The target is a DUF2294 family protein from Cyanobacteriota.

Target sequence: MTLSNPDLFNLERQIARTIQDFYDRLLGVSQSQVSCHLSNQILTIVIENSISIPEKLTLTSRESNAVLRWRSQLETAIQSQIRSAIEAKLKVPVLDVLIDTNLQAQRTGLILILESIPTALTNPT

Starting minibinder: MRTKRELRREIRRLRREAARTVDLVEAAERDGDPDERARLLAYAFDLQGATVAAVIEEIRAEAN

All structures and effects on binding described here are computed, not measured.

The first variant is V22E+E29T+V52M+V55Q. Binder V22 rests on target I53 and L57, V52 on L26 and L74, and V55 on R25 and L26; E29 has no lasting partner. The modelled interaction gets weaker. M52 shifts toward target W70 and Q73, both M52 and Q55 leave L26, and E22 loses L57, so poorer coverage of these target leucines may be the cost.

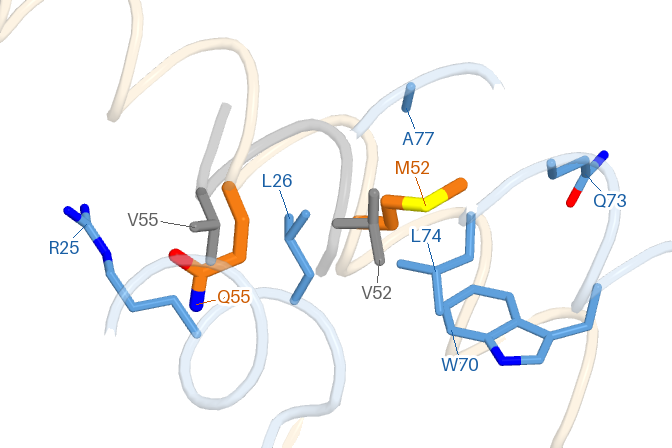
V52M+V55Q near target R25, L26, W70 and L74, with old side chains gray, new ones orange and target residues blue. These views use one predicted model apiece and draw its polar contacts as dashes; a bond that most other predictions lack is treated as absent in the text.

In E26Y+G49W, binder E26 initially grazes target L57, and G49 grazes W70. Predicted binding is about the same, so the starting design stays. Y26 lies against target L57 and W49 against W70, Q73 and L74; the contacts don't explain why this brings no gain.

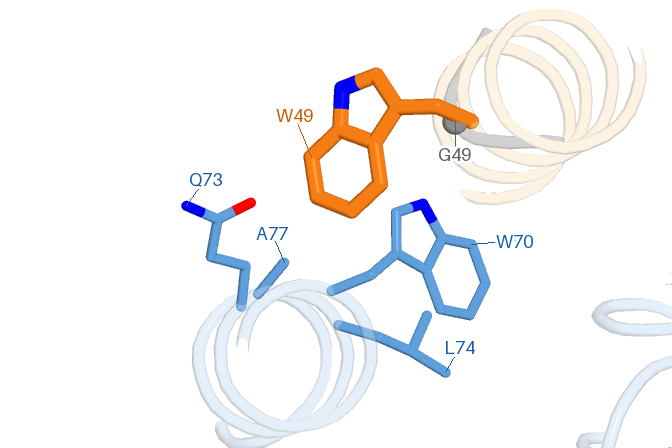
G49W beside target W70, Q73 and L74.

R15L+E62T replaces two partners of target R25: R15 hydrogen-bonds to its backbone and E62 pairs with its charge. The variant is predicted to bind far worse and cannot be placed reliably. Losing either polar link could be responsible.

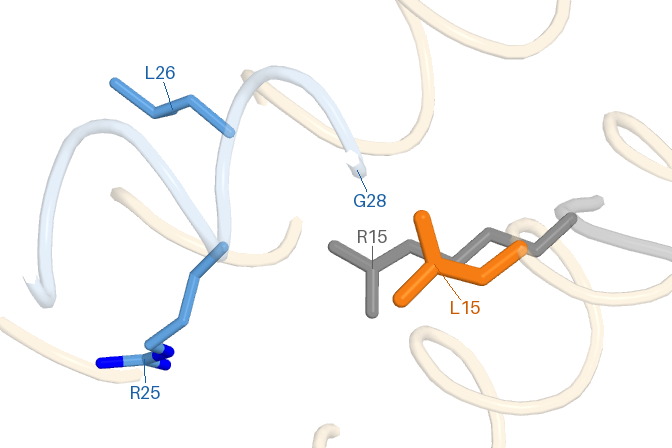
R15L near target R25, L26 and G28.

Next comes L41N+I59D. In the binder's second helix, L41 meets target P54, L57 and T58, while I59 meets F22 and R25. The modelled interaction gets much weaker. N41 only brushes target L57, and D59 forms a salt bridge with R25 while binder E62 loses its own. Hydrophobic packing seems to be surrendered for little return.

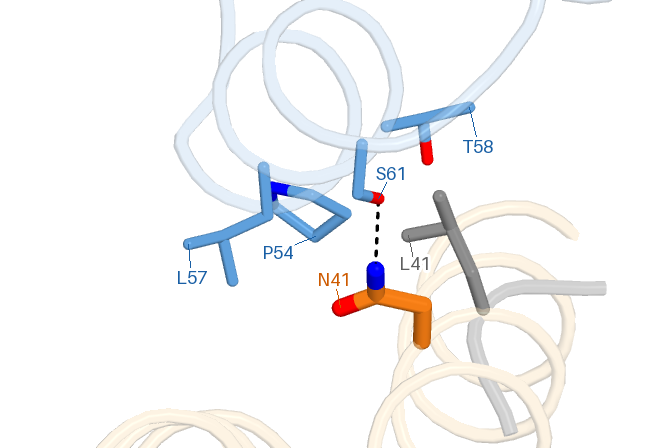
L41N beside target P54, L57 and T58.

E29W+L41M+F45N+E62K changes the binder's unengaged E29, its L41 and E62 again, and F45, which nestles among target P54, E55, T58, V67 and W70. This is predicted to be very harmful. No dependable complex emerges, plausibly because the aromatic anchor is gone and lysine would repel target R25.

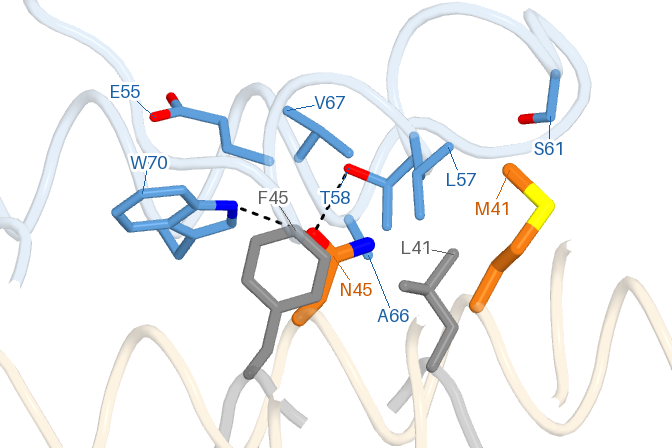
F45N+L41M among target L57, T58, V67 and W70.

V52Q+V55A+E58L+I59F alters the binder stretch covering target F22, R25, L26 and L74, including E58's salt bridge to R25. It is predicted to diminish binding. Q52 adds target W70 and A55 keeps its partners, but L58 merely leans on R25 and F59 touches only F22. A looser hold on that arginine is one possible cause.

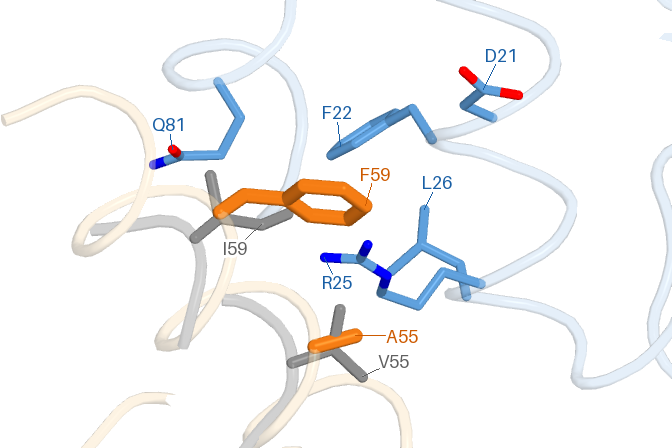
I59F+V55A near target F22, R25 and L26.

L41R+I56A replaces the leucine lying on target P54, L57 and T58 and the isoleucine touching target Q81. The pair is predicted to bind far worse, with no trustworthy binding geometry. A charge probably suits the leucine's largely nonpolar site poorly, though I56A may contribute.

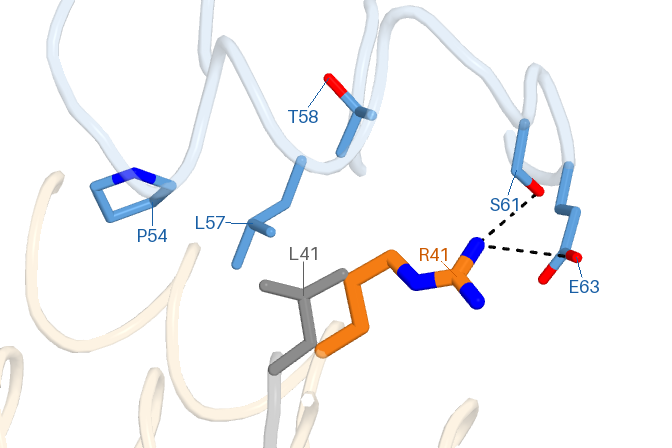
L41R beside target P54, L57 and T58.

L41N+R60S changes that leucine along with binder R60, which just reaches target Q81. Again the modelled interaction gets much weaker. N41 touches target L57 and hydrogen-bonds to T58, and S60 hydrogen-bonds to Q81. These bonds apparently cannot replace leucine's packing, perhaps because polar groups must shed water to form them.

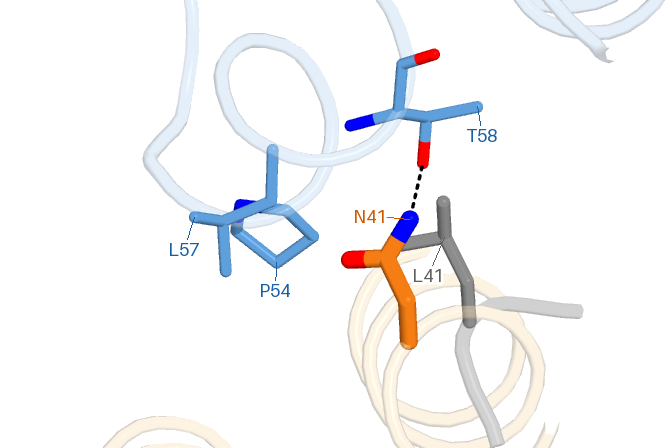
L41N with target P54, L57 and T58.

With R15S+R60N, the binder gives up the arginines that bond to target R25's backbone and skim Q81. The variant is predicted to bind worse. N60 gains a hydrogen bond to target Q81, but S15 makes no lasting contact, presumably being too short.

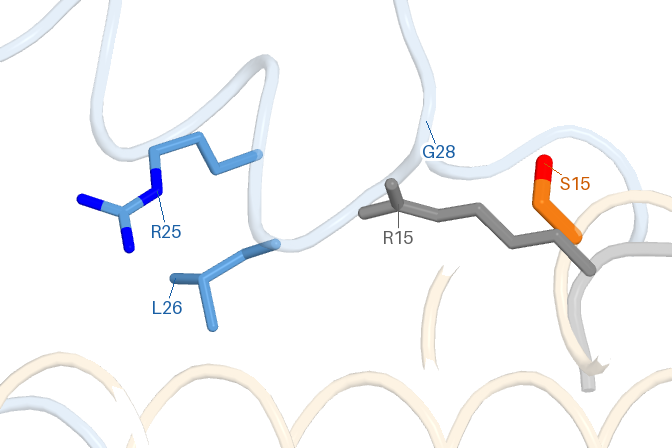
R15S near target R25, L26 and G28.

V25Y+V55D replaces binder valines resting on target L57 and on R25 and L26, respectively. The mutations are predicted to be harmful. Y25 keeps L57 and D55 forms a salt bridge with target R25, but binder V22 loses its packing and R37 its hydrogen bond to target L57's backbone. The bulky tyrosine may displace its neighbours.

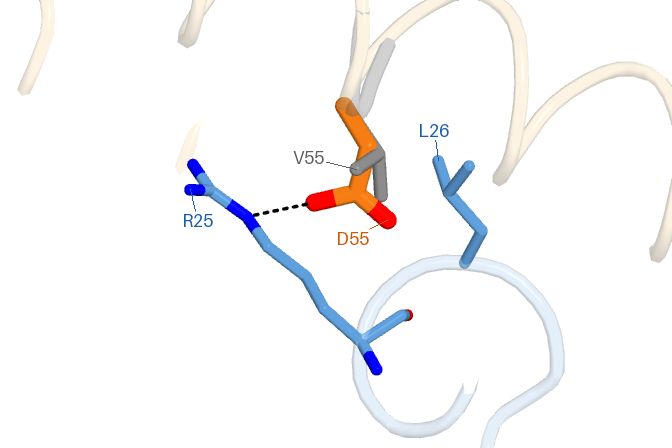
V55D beside target R25 and L26.

L41I+F45P changes both large binder residues covering the target surface from P54 to W70. It is predicted to diminish binding sharply, and no reliable arrangement is found. Proline removes the aromatic ring and likely distorts the helix; isoleucine's effect cannot be separated out.

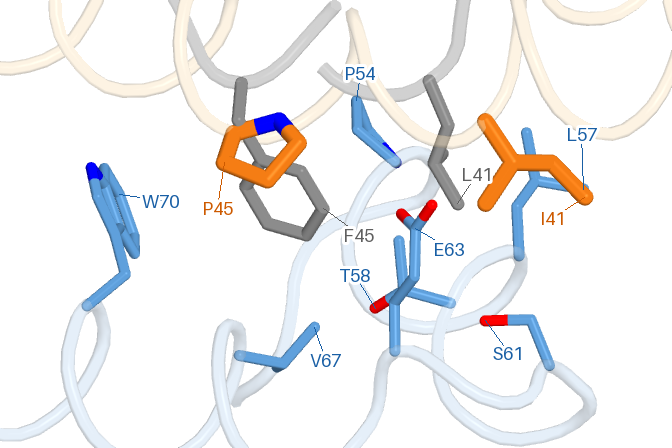
F45P+L41I among target P54, L57, V67 and W70.

V52N+V55S replaces the two valines sharing target L26, with V52 also on L74 and V55 on R25. This variant is predicted to bind better and becomes the running best. N52 keeps both partners and S55 keeps L26, while binder I56 gains target L26 and Q48 gains P54. Compact polar side chains may let the helix settle differently, although the contacts give no clear explanation.

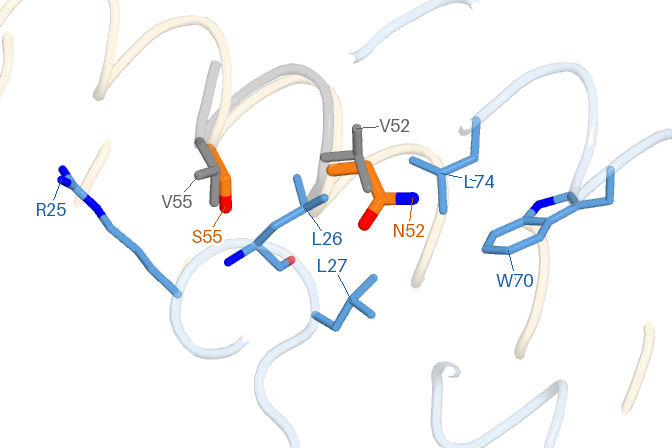
V52N+V55S near target R25, L26 and L74.

On that background, R37K+I59L alters the binder's hydrogen bond to target L57's backbone and its packing against F22 and R25. The modelled interaction gets weaker. K37 finds no stable partner, and L59 retains only target F22. Conservative as the swaps look, arginine's reach and isoleucine's shape may both matter.

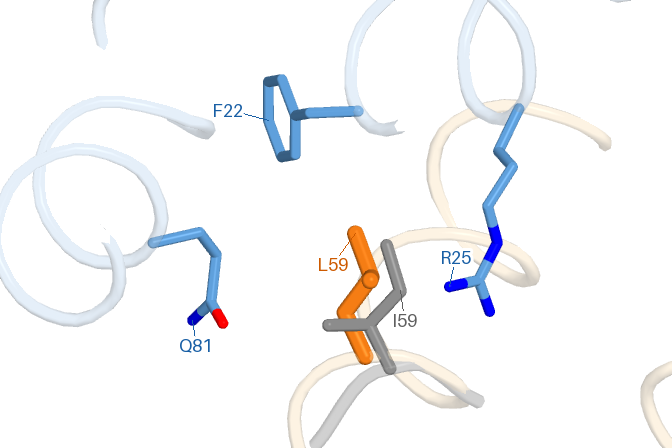
I59L beside target F22, R25 and Q81.

In A18R+I59F+A61L+N64Q, only binder I59 starts with steady contacts, to target F22 and R25. The combination is predicted to boost binding, and all four mutations join the running best. R18 hydrogen-bonds to target L27's backbone and lies against P54, F59 spans F22, R25 and Q81, and L61 and Q64 stay unengaged. R18 is a plausible contributor, particularly as I59F also appeared in a losing variant, but no mutation is isolated.

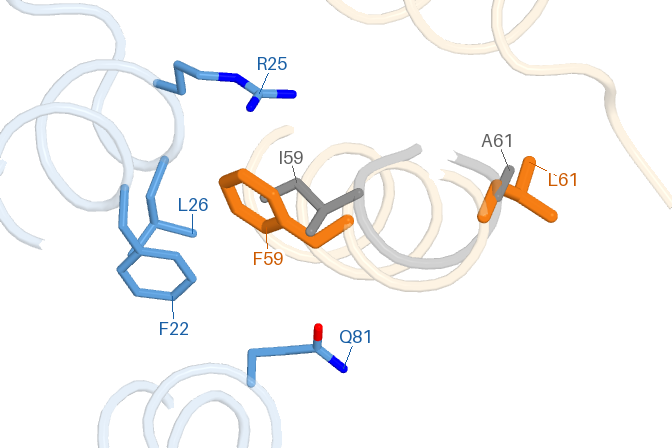
I59F+A61L with target F22, R25, L26 and Q81.

R18W+V25I+L41R+R60N changes that new arginine, binder V25 and L41, which share target L57, and R60 at the edge of target Q81. The result is predicted to bind far worse and has no credible placement. As before, L41R is suspect, now possibly compounded by losing R18's hydrogen bond.

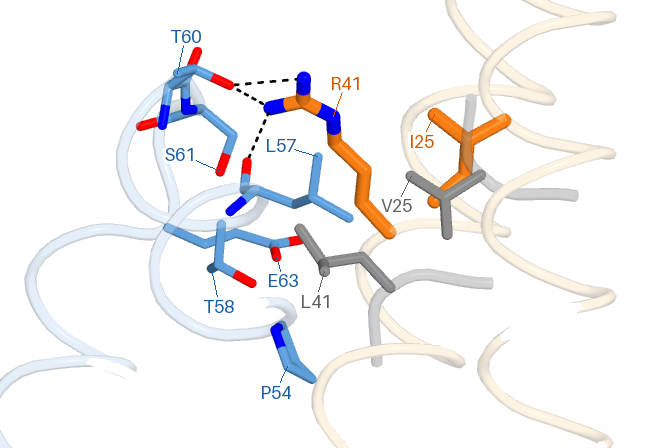
L41R+V25I near target P54, L57 and T58.

R37K+F45L replaces the arginine bonded to target L57 and the ring sitting among P54, E55, T58, V67 and W70. It is predicted to be harmful. K37 again disengages. L45 keeps most partners and adds a backbone hydrogen bond to target W70 but misses V67, while binder L41 and Q48 lose target P54. Either mutation could loosen this region.

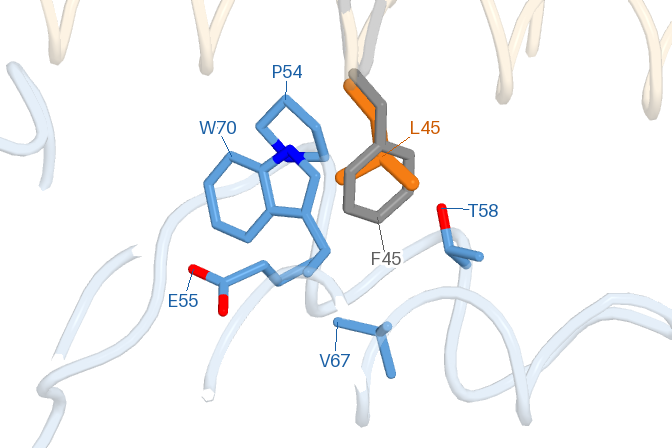
F45L among target P54, T58, V67 and W70.

For R18H+Q48R, binder R18 starts on target L27 and P54, and Q48 on S52, P54 and W70. The modelled interaction gets far weaker. H18 touches target I53 and P54 but loses the bond to L27, while R48 bonds to the backbones of L26 and L27. Burying a charge at position 48 may cost more than those bonds return.

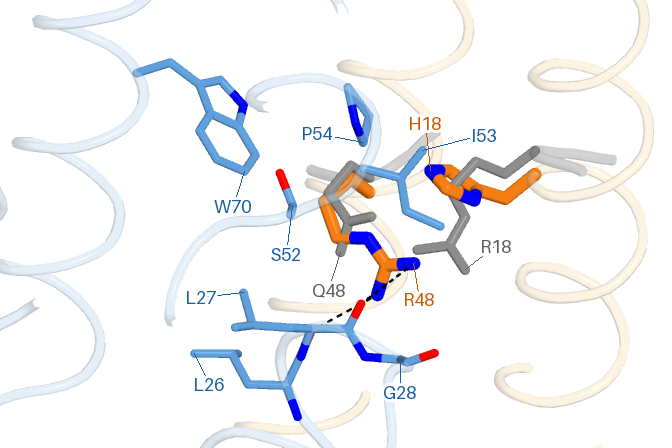
Q48R+R18H near target L26, L27, P54 and W70.

S55V+F59I restores two starting residues, where binder S55 touches target L26 and F59 touches F22, R25 and Q81. The reversal is predicted to be essentially neutral, and the running best stays. V55 regains target R25, I59 lets go of Q81, and binder R18 loses its bond to L27. Unless these effects cancel, neither the serine, the phenylalanine nor that bond seems essential.

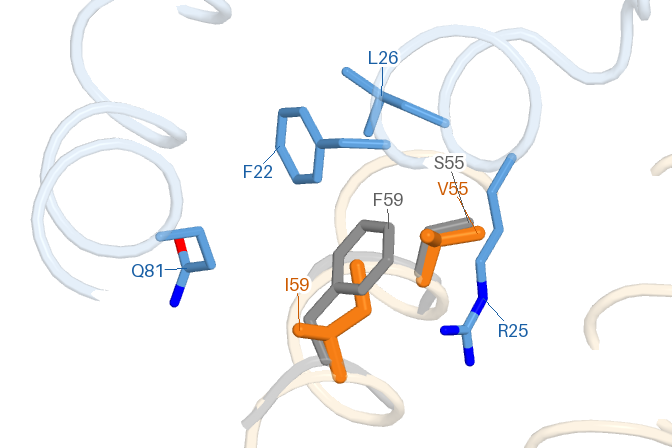
F59I+S55V beside target F22, R25, L26 and Q81.

R15W+R18Q+N52R+F59L changes the binder arginines bonded to target R25 and L27, along with N52 on L26 and L74, and F59 on F22, R25 and Q81. It is predicted to diminish binding greatly. W15 keeps a backbone bond, but Q18 loses target L27 and L59 loses R25. R52 extends to target A77 and may crowd the interface, consistent with the earlier variants carrying long side chains there.

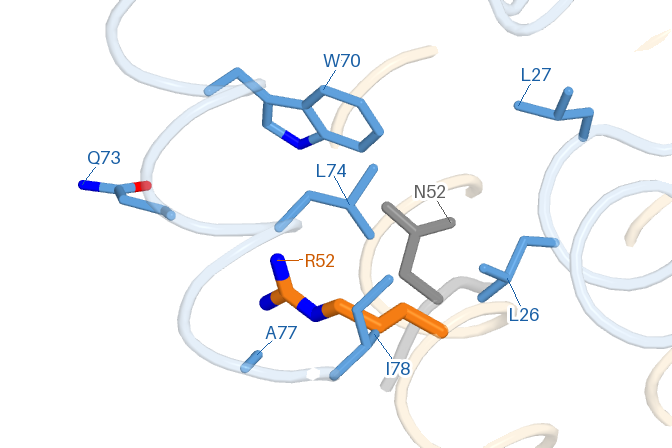
N52R among target L26, L74 and A77.

The best design overall is A18R+V52N+V55S+I59F+A61L+N64Q. It has a confidently modelled interface and is predicted to bind far better than the start.

Final sequence: MRTKRELRREIRRLRRERARTVDLVEAAERDGDPDERARLLAYAFDLQGATNAASIEEFRLEAQ

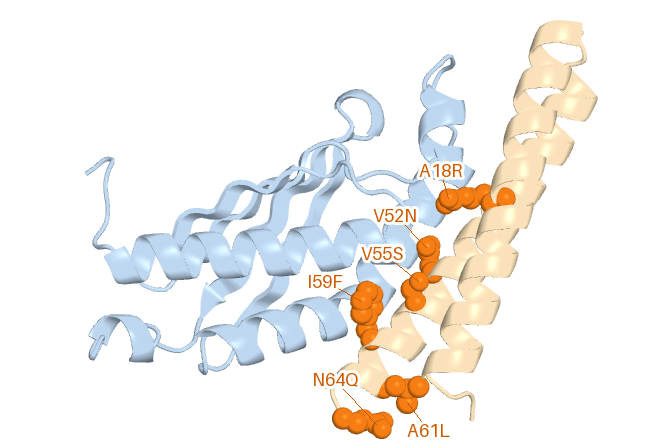
The final complex, with the target pale blue, the binder pale orange and side chains that differ from the start as orange spheres.

Since mutations always come in groups, preferences at single positions are inferences. The predictions favor a hydrophobic anchor of binder L41 and F45 against target P54, L57, V67 and W70, flanked by binder V22, V25 and a neutral Q48. They favor arginines at binder positions 15, 18 and 37, long enough to reach the target backbone, and glutamates at 58 and 62 to pair with target R25. Around target L26 they prefer compact residues, asparagine at binder 52 with serine or valine at 55, and against target F22 either phenylalanine or isoleucine at 59. They argue against polar or charged residues at 41, losing the ring at 45, long side chains at 52, and trading established packing for extra hydrogen bonds or salt bridges.